# Tuning a minibinder against a bacterial 4Fe-4S ferredoxin-type protein

The target is a bacterial 4Fe-4S ferredoxin-type domain-containing protein.

Target sequence: MPPVIDDKKCSKCGLCVEVCPVDVYFGSEKKSVPTVSYGEDCFFCSACVLECPADAIRLRYPLFAQPSYLSG

Starting minibinder: SPSLIMILEKVENGITFRARVFQVSEGELIVDFFHKGRIVMRNTGFIEPDALIVDYKKENMKSLSEEDKRILARFHNEVIMRILQ

A model of the two together, with the target as the first chain:
């Protein structure tokens, strides 16, 4: 699931729910840690990451193989 | 110690955006993003068997116009896609 929310950091402000252009966080309750209901629809636009005031959102980029320059 | 593996730059509307990509250890990256030479975001990337997990810490973002924030978002995505190639 591409967005991953750290519930210990999240301020429960709901900004990520408001800014997501494809409603990845649809159905999230007010003043709660958002639910990532449609993470498969995420196209990695980073809007939620840049708007999150608590830096609580990670993006998980799927890989089939590690990039070669990360081998050390 | 971290080794610099990549530098990317984008000049838009006369404003320089830069990214410096460092490999900290096997499976760990740091990417520093700069706006007008000032650091505005640091990404920490962790490689897992089937994913790159990117953690974000933003700084000095109030100094960016809304247009510059949109440019930064596009540049950020370009840099991440370059890392994943």
């Amino acid at each position: 699931m591409p967005p991953v929310i750290d519930d210990k950091k999240c301020s429960k402000c709901g900004l990520c729910v408001e800014v997501c252009p494809v409603d990845v966080y649809f159905g999230s309750e007010k003043k709660s840690v958002p639910t990532v209901s449609y993470g498969e629809d995420c196209f990695f636009c980073s809007a939620c990451v840049l708007e999150c005031p608590a830096d609580a959102i990670r993006l998980r980029y799927p890989l089939f193989a590690q990039p070669s320059y990360l081998s050390g | 110690s971290p080794s610099l593996i990549m530098i990317l730059e984008k000049v838009e509307n006369g404003i320089t955006f830069r990214a410096r990509v460092f490999q900290v250890s096997e499976g760990e990256l740091i990417v520093d993003f700069f706006h007008k030479g000032r650091i505005v975001m640091r990404n920490t990337g962790f490689i897992e068997p089937d994913a790159l997990i990117v953690d974000y810490k933003k700084e000095n973002m109030k100094s960016l116009s809304e247009e510059d924030k949109r440019i930064l978002a596009r540049f950020h995505n370009e840099v991440i896609m370059r890392i994943l190639q």

Every structure and outcome here is computed, and none comes from a measurement.

## The binder's fifth strand and neighboring helix

The first variant is Ala51Tyr, in the binder's fifth strand, where the alanine rests against target Arg60. The prediction labels it affinity-neutral, so the starting design remains the parent sequence. The tyrosine reaches target Pro62 as well as Arg60, while binder Asp50 loses its salt bridge to that arginine.

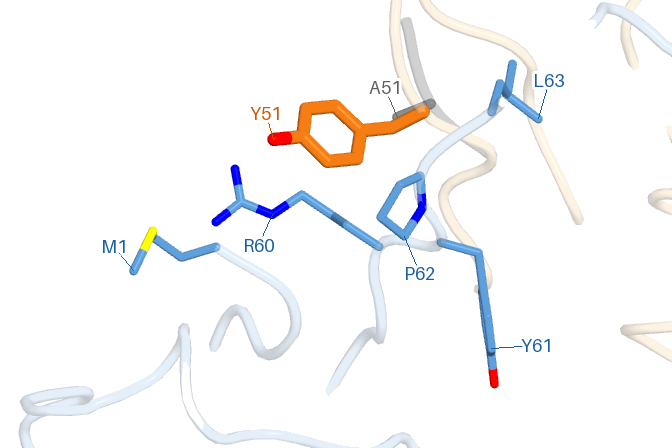
Ala51Tyr beside target Arg60, Tyr61 and Pro62, with the old side chain in gray, the new one in orange and target residues in blue. The close-ups each come from a single predicted structure, whose polar contacts are dashed; the text counts only contacts that most of the models share.

Ala51Gln+Ile53Pro changes the same alanine along with an isoleucine that lies against target Arg58 and Arg60. Taken together, the mutations appear to disfavor binding in the model, and no reliable bound arrangement emerges. Proline fits poorly in most strands and may distort this one, though its effect cannot be separated from the glutamine's.

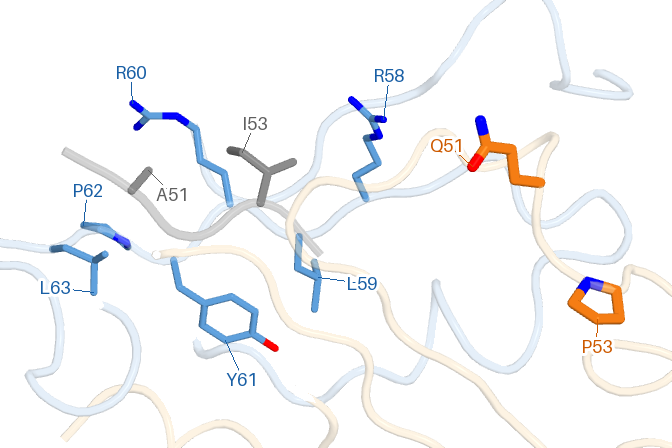
Ala51Gln+Ile53Pro overlaid on the parent's pose, alongside target Arg58 through Leu63.

Over in the binder's helix, Lys69Arg replaces a lysine that only grazes target Leu50. The predicted outcome for target engagement is no change. Arginine forms a salt bridge with target Glu51, and binder Glu66 no longer sits close to that like charge. Surface salt bridges compete with water, which may be why this earns nothing.

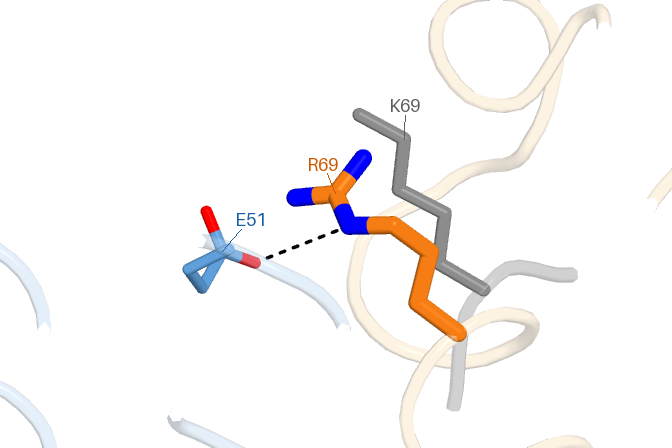
Lys69Arg next to target Glu51.

Back on the fifth strand, Asp55Pro removes a side chain that leans on target Arg58 and pairs with its charge. With this mutation, computed binding comes out weaker than for the parent sequence, and the binder cannot be placed with confidence. Proline lacks both the negative charge and a backbone NH, and either loss could matter.

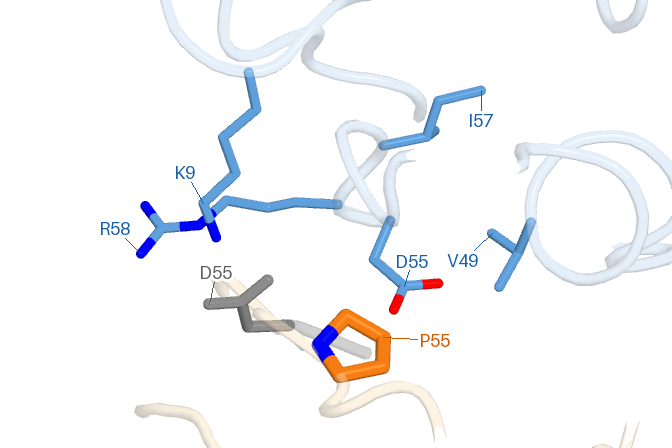
Binder Asp55Pro overlaid on the parent's pose, near target Lys9, Asp55 and Arg58.

Lys57Ile alters a residue of the same strand that only brushes target Asp55. Honestly, the modelled mutant looks like a step backward. It yields no dependable complex, and the lysine's faint contact does not explain why.

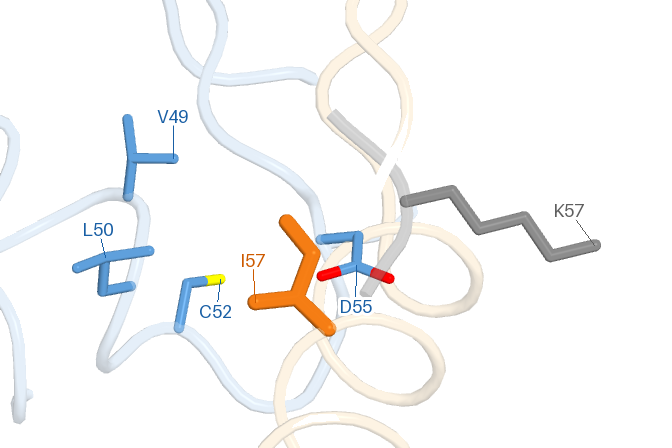
Lys57Ile superimposed on the parent's pose, with target Val49, Leu50, Cys52 and Asp55.

Ala51Thr puts a small, branched polar group in place of the methyl that meets target Arg60. Its predicted effect is affinity-neutral. Threonine only skims target Arg60, Tyr61 and Leu63, and binder Asp50 again loses its salt bridge, suggesting that the bridge is dispensable.

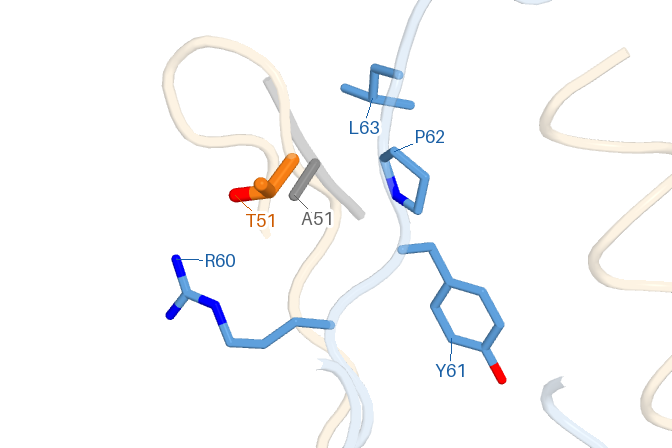
Ala51Thr beside target Arg60 through Leu63.

## Along the target's C-terminal stretch

Gln23His lies in the binder's second strand, at the fringe of target Tyr69 and Leu70. On its own, it appears binding-neutral in the prediction. Histidine adds target Gly72 to these glancing contacts, all probably too light to matter.

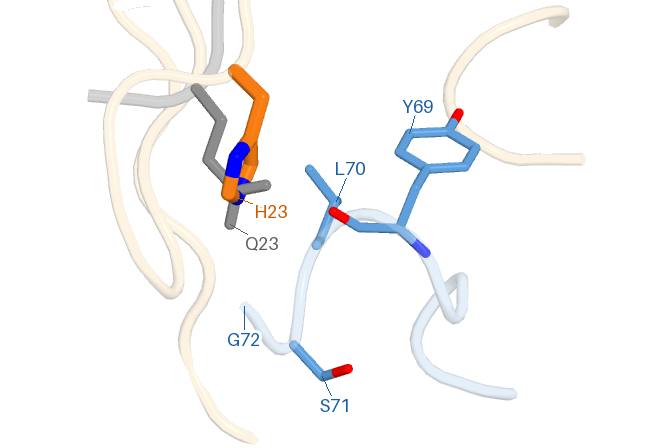
Gln23His near target Tyr69 through Gly72.

Asp50Pro changes the loop leading into the fifth strand, where aspartate makes the salt bridge to target Arg60 and a backbone hydrogen bond with target Leu63. The computed result for engagement is no change. Proline keeps the backbone bond without the bridge; binder Ile47 gains contact with target Leu63, while binder Ala51 loses it with target Arg60. The backbone seems more important here than the charge.

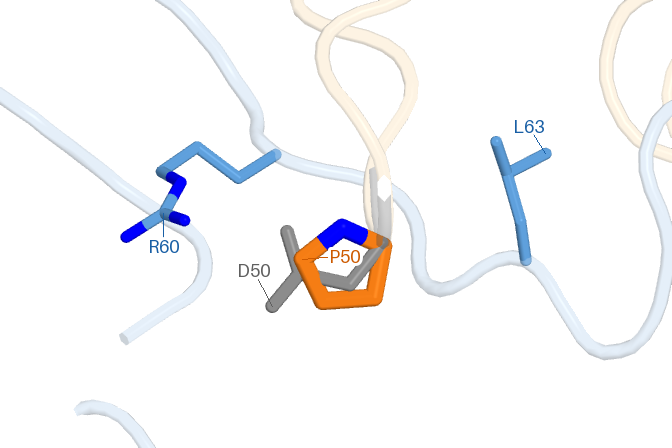
Asp50Pro with target Arg60 and Leu63.

Asp50Glu+Leu52Ala lengthens that same acid and trims a fifth-strand leucine whose backbone pairs with target Tyr61. With both mutations, predicted binding comes out weaker than for the parent sequence, with no trustworthy pose. Since position 50 tolerates proline, suspicion falls on the leucine's loss, which might loosen the strand, but neither mutation is tested alone.

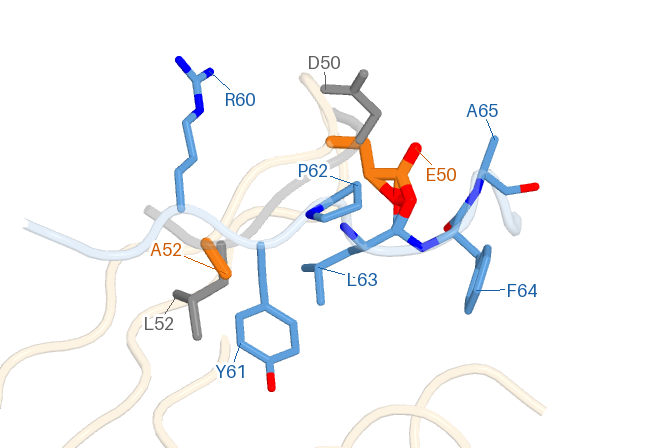
Asp50Glu+Leu52Ala alongside target Arg60 through Ala65.

Asp50Trp+Tyr56Trp replaces the loop aspartate and a fifth-strand tyrosine that nestles against target Val49, Arg58 and Leu59 and hydrogen-bonds to target Tyr61. Frankly, this mutant looks like a setback in the model, which finds no convincing placement for it. Tryptophan is bulkier than tyrosine and lacks its hydroxyl, so it may fit poorly at 56, though the ring at 50 could also be responsible.

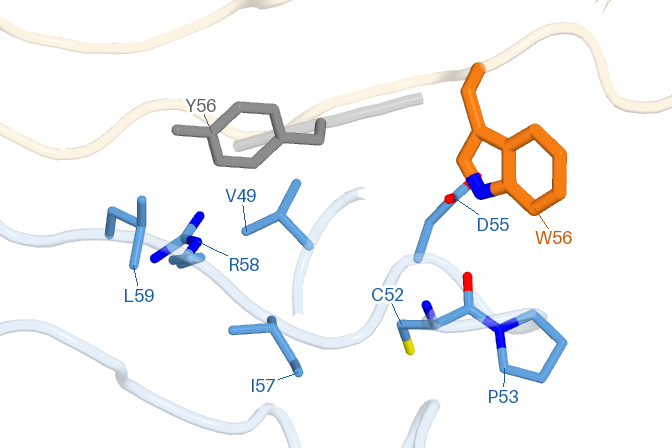
Tyr56Trp overlaid on the parent's pose, among target Val49, Ile57, Arg58 and Leu59.

Gly27Asp adds a side chain to a binder loop that scarcely reaches target Leu70. The prediction marks it affinity-enhancing, and it joins the parent sequence. The contacts do not explain the gain: aspartate has no lasting target partner, and binder Tyr56 loses its contact with target Arg58. One possibility is that replacing a flexible glycine steadies the loop.

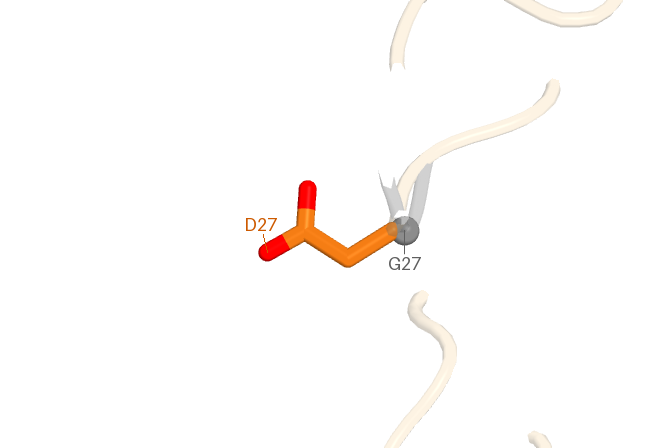
Gly27Asp, with no target residue close enough to draw.

## The helix face and the strand beside it

Asp27 is now in place for Asn77Ile+Arg82Lys, both in the helix. In this parent, Asn77 lightly touches target Phe44 and Ser46, and the Arg82 backbone hydrogen-bonds to target Tyr69. As a pair, the mutations appear binding-neutral in the model and are not kept. Isoleucine settles against target Cys45 and binder Tyr56 regains target Arg58, but lysine merely grazes target Tyr69, so gains and losses may cancel.

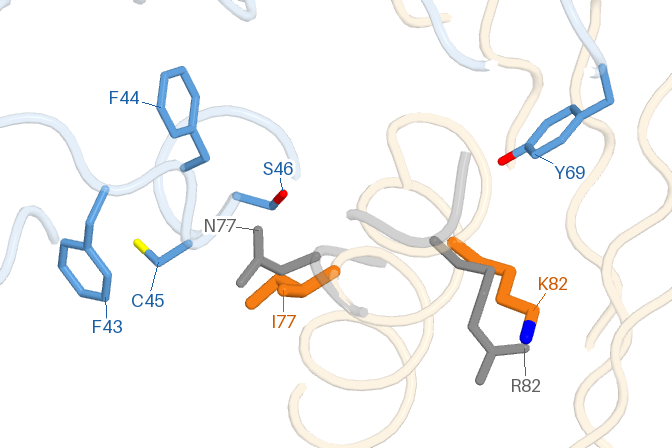
Asn77Ile+Arg82Lys with target Phe44, Cys45, Ser46 and Tyr69.

Lys69Met+Met81Phe changes a helix lysine at the edge of target Leu50 and Glu51, and a methionine resting on target Tyr61. The expected outcome for engagement is no change. Phenylalanine spans target Phe44, Tyr61 and Leu70, Met69 only brushes target Leu50, and binder Glu66 is no longer close to target Glu51. Broader hydrophobic contact does not necessarily make a better design.

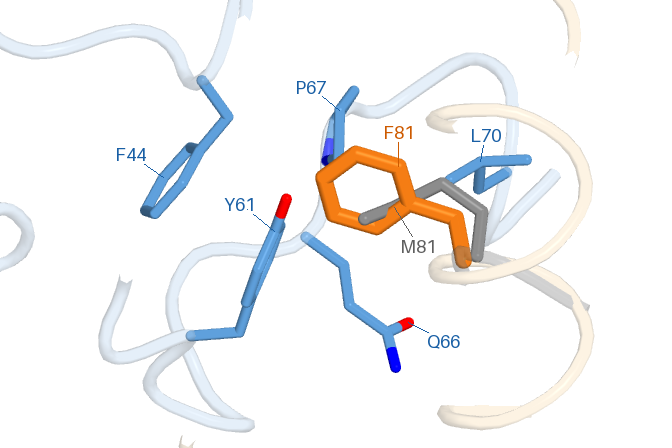
Met81Phe among target Phe44, Tyr61 and Leu70, with the parent binder overlaid on the variant's pose.

Tyr56Leu+Ile83Leu replaces the strand tyrosine that contacts target Val49, Leu59 and Tyr61, plus a helix isoleucine that touches target Leu70 and bonds through its backbone to target Tyr69. With these mutations, modelled binding comes out far weaker than for the parent sequence, and the pose is unresolved. Losing the tyrosine's ring and hydroxyl is the likelier cause, consistent with the tryptophan variant, but both variants carry a second mutation.

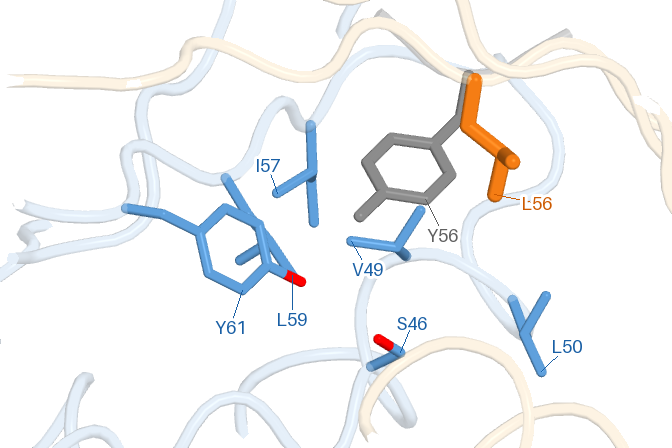
Tyr56Leu among target Ser46, Val49, Leu59 and Tyr61.

Ala51Val tries a branched hydrophobic group where alanine meets target Arg60. In plain terms, the prediction looks like a step backward. Valine keeps that contact, and binder Leu52 and Tyr56 pick up target Leu63 and Arg58, respectively. However, binder Asp50 loses its salt bridge and binder Lys58 its packing against target Val49. Neutral variants also lose the bridge, so that alone cannot explain the result.

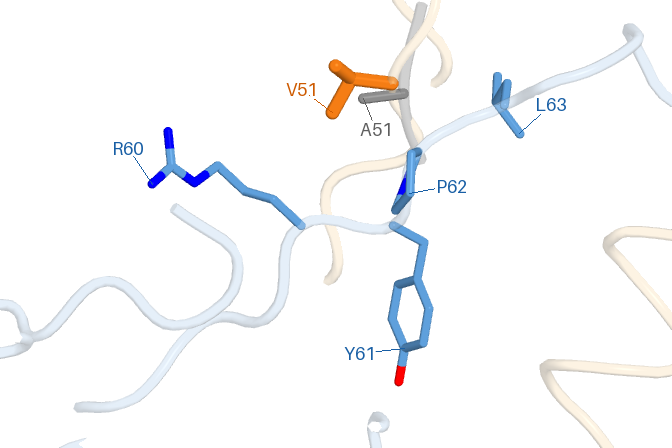
Ala51Val beside target Arg60 through Leu63.

## Around target Ser46 and the paired strands

His76Asn swaps a helix residue that hydrogen-bonds to target Ser46. The computed verdict is strongly affinity-enhancing, and the mutation is carried forward with Gly27Asp. Asparagine preserves the bond, binder Lys69 gains a salt bridge to target Glu51, and binder Met81 reaches target Leu70, while binder Asp55 loses its bridge to target Arg58. A smaller polar group may let the helix seat more comfortably, although the contacts do not clearly account for so large a gain.

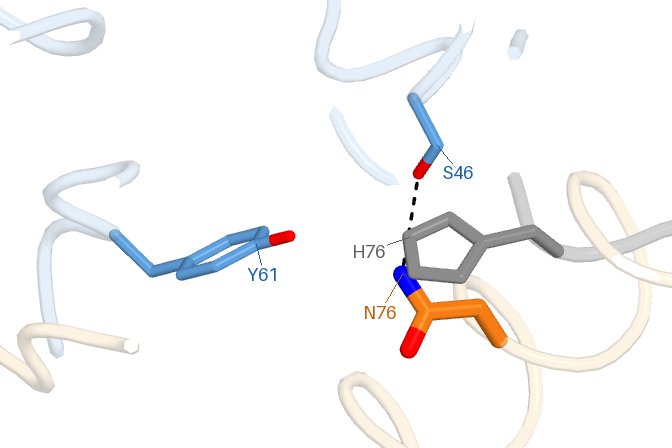
His76Asn with target Ser46 and Tyr61.

Asp55Glu+Asn77Thr involves both strand and helix. Binder Asp55 now only skims target Lys9, Asp55 and Arg58, while binder Asn77 hydrogen-bonds to target Ser46 and the backbone of target Phe44. Taken together, the mutations are predicted to favor binding, and both enter the parent sequence.

Glutamate lies along target Arg58 and restores the salt bridge, plausibly through its longer reach. Threonine retains the hydrogen bonds and also presses against target Phe44. Binder Ala73 gains packing and a backbone hydrogen bond with target Ser46, and binder Met61 meets target Leu50, although the Lys69 bridge disappears. Neither mutation can claim the credit alone.

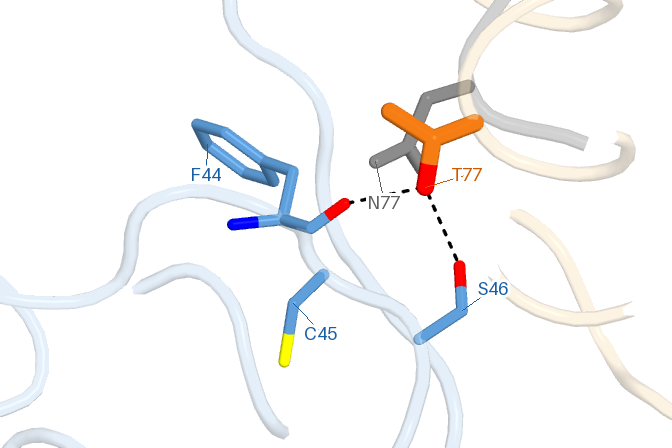
Asn77Thr next to target Phe44, Cys45 and Ser46.

Glu48Asp+Leu52Arg shortens a fourth-strand acid that hardly contacts target Leu63 and replaces the leucine whose backbone pairs with target Tyr61. The predicted outcome for engagement is a large loss, with no credible complex, so the parent sequence stays. Arginine may disturb hydrophobic packing or be repelled by target Arg60. Both variants that replace Leu52 fare poorly, though neither isolates it.

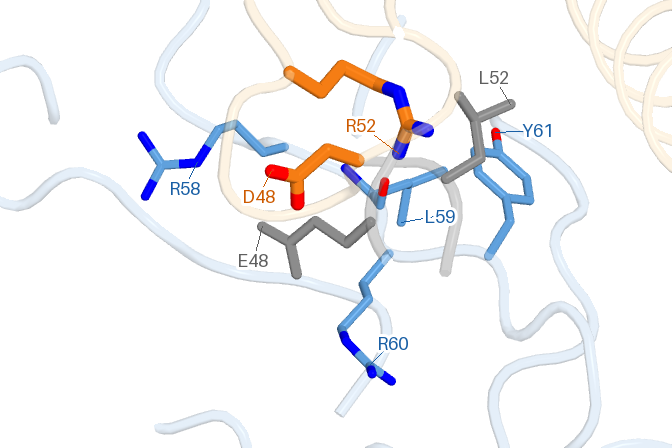
Glu48Asp+Leu52Arg superimposed on the parent's pose, alongside target Arg58 through Tyr61.

## The whole interface

The best design carries Gly27Asp+Asp55Glu+His76Asn+Asn77Thr. It is predicted to bind far better than the starting design, with a confidently modelled interface.

Final sequence: SPSLIMILEKVENGITFRARVFQVSEDELIVDFFHKGRIVMRNTGFIEPDALIVEYKKENMKSLSEEDKRILARFNTEVIMRILQ

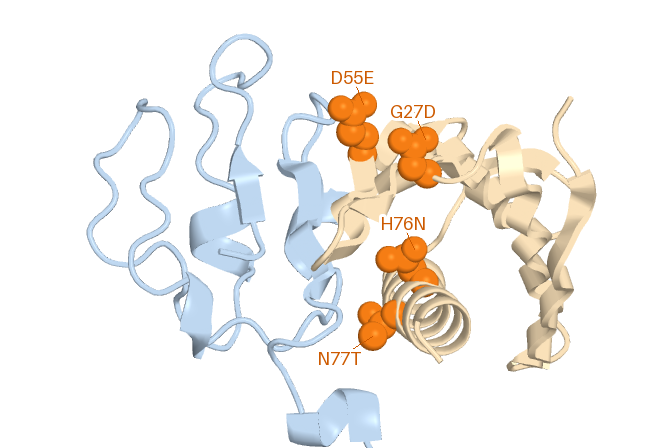
The final complex, with the target in pale blue, the binder in pale orange and side chains that differ from the start as orange spheres.

The predictions favor a binder that pairs its backbone with target Leu59, Tyr61 and Leu63, here through positions 54, 52 and 50. Along that stretch, they support keeping hydrophobic Leu52 and Ile53, an acid at 55 facing target Arg58, and the ring and hydroxyl of Tyr56, although much of this evidence comes from double mutants. Binder Lys58, never varied, adds a salt bridge to target Asp55 and hydrogen bonds to the target's backbone.

On the helix, the predictions favor compact polar side chains near target Phe44 and Ser46: asparagine at 76 most clearly, and threonine at 77 in combination with Glu55. Around them, binder Met41, Met61 and Leu72 cover target Leu50, while binder Ile80 and Met81 cover target Tyr61. Aspartate is preferred to glycine at loop position 27, despite having no steady target contact.

The modelled results argue against proline within the pairing strand, valine at 51, isoleucine at 57 and replacing Leu52 or Tyr56. They show no clear reward for adding a salt bridge at 69 or glancing contacts with the target's tail.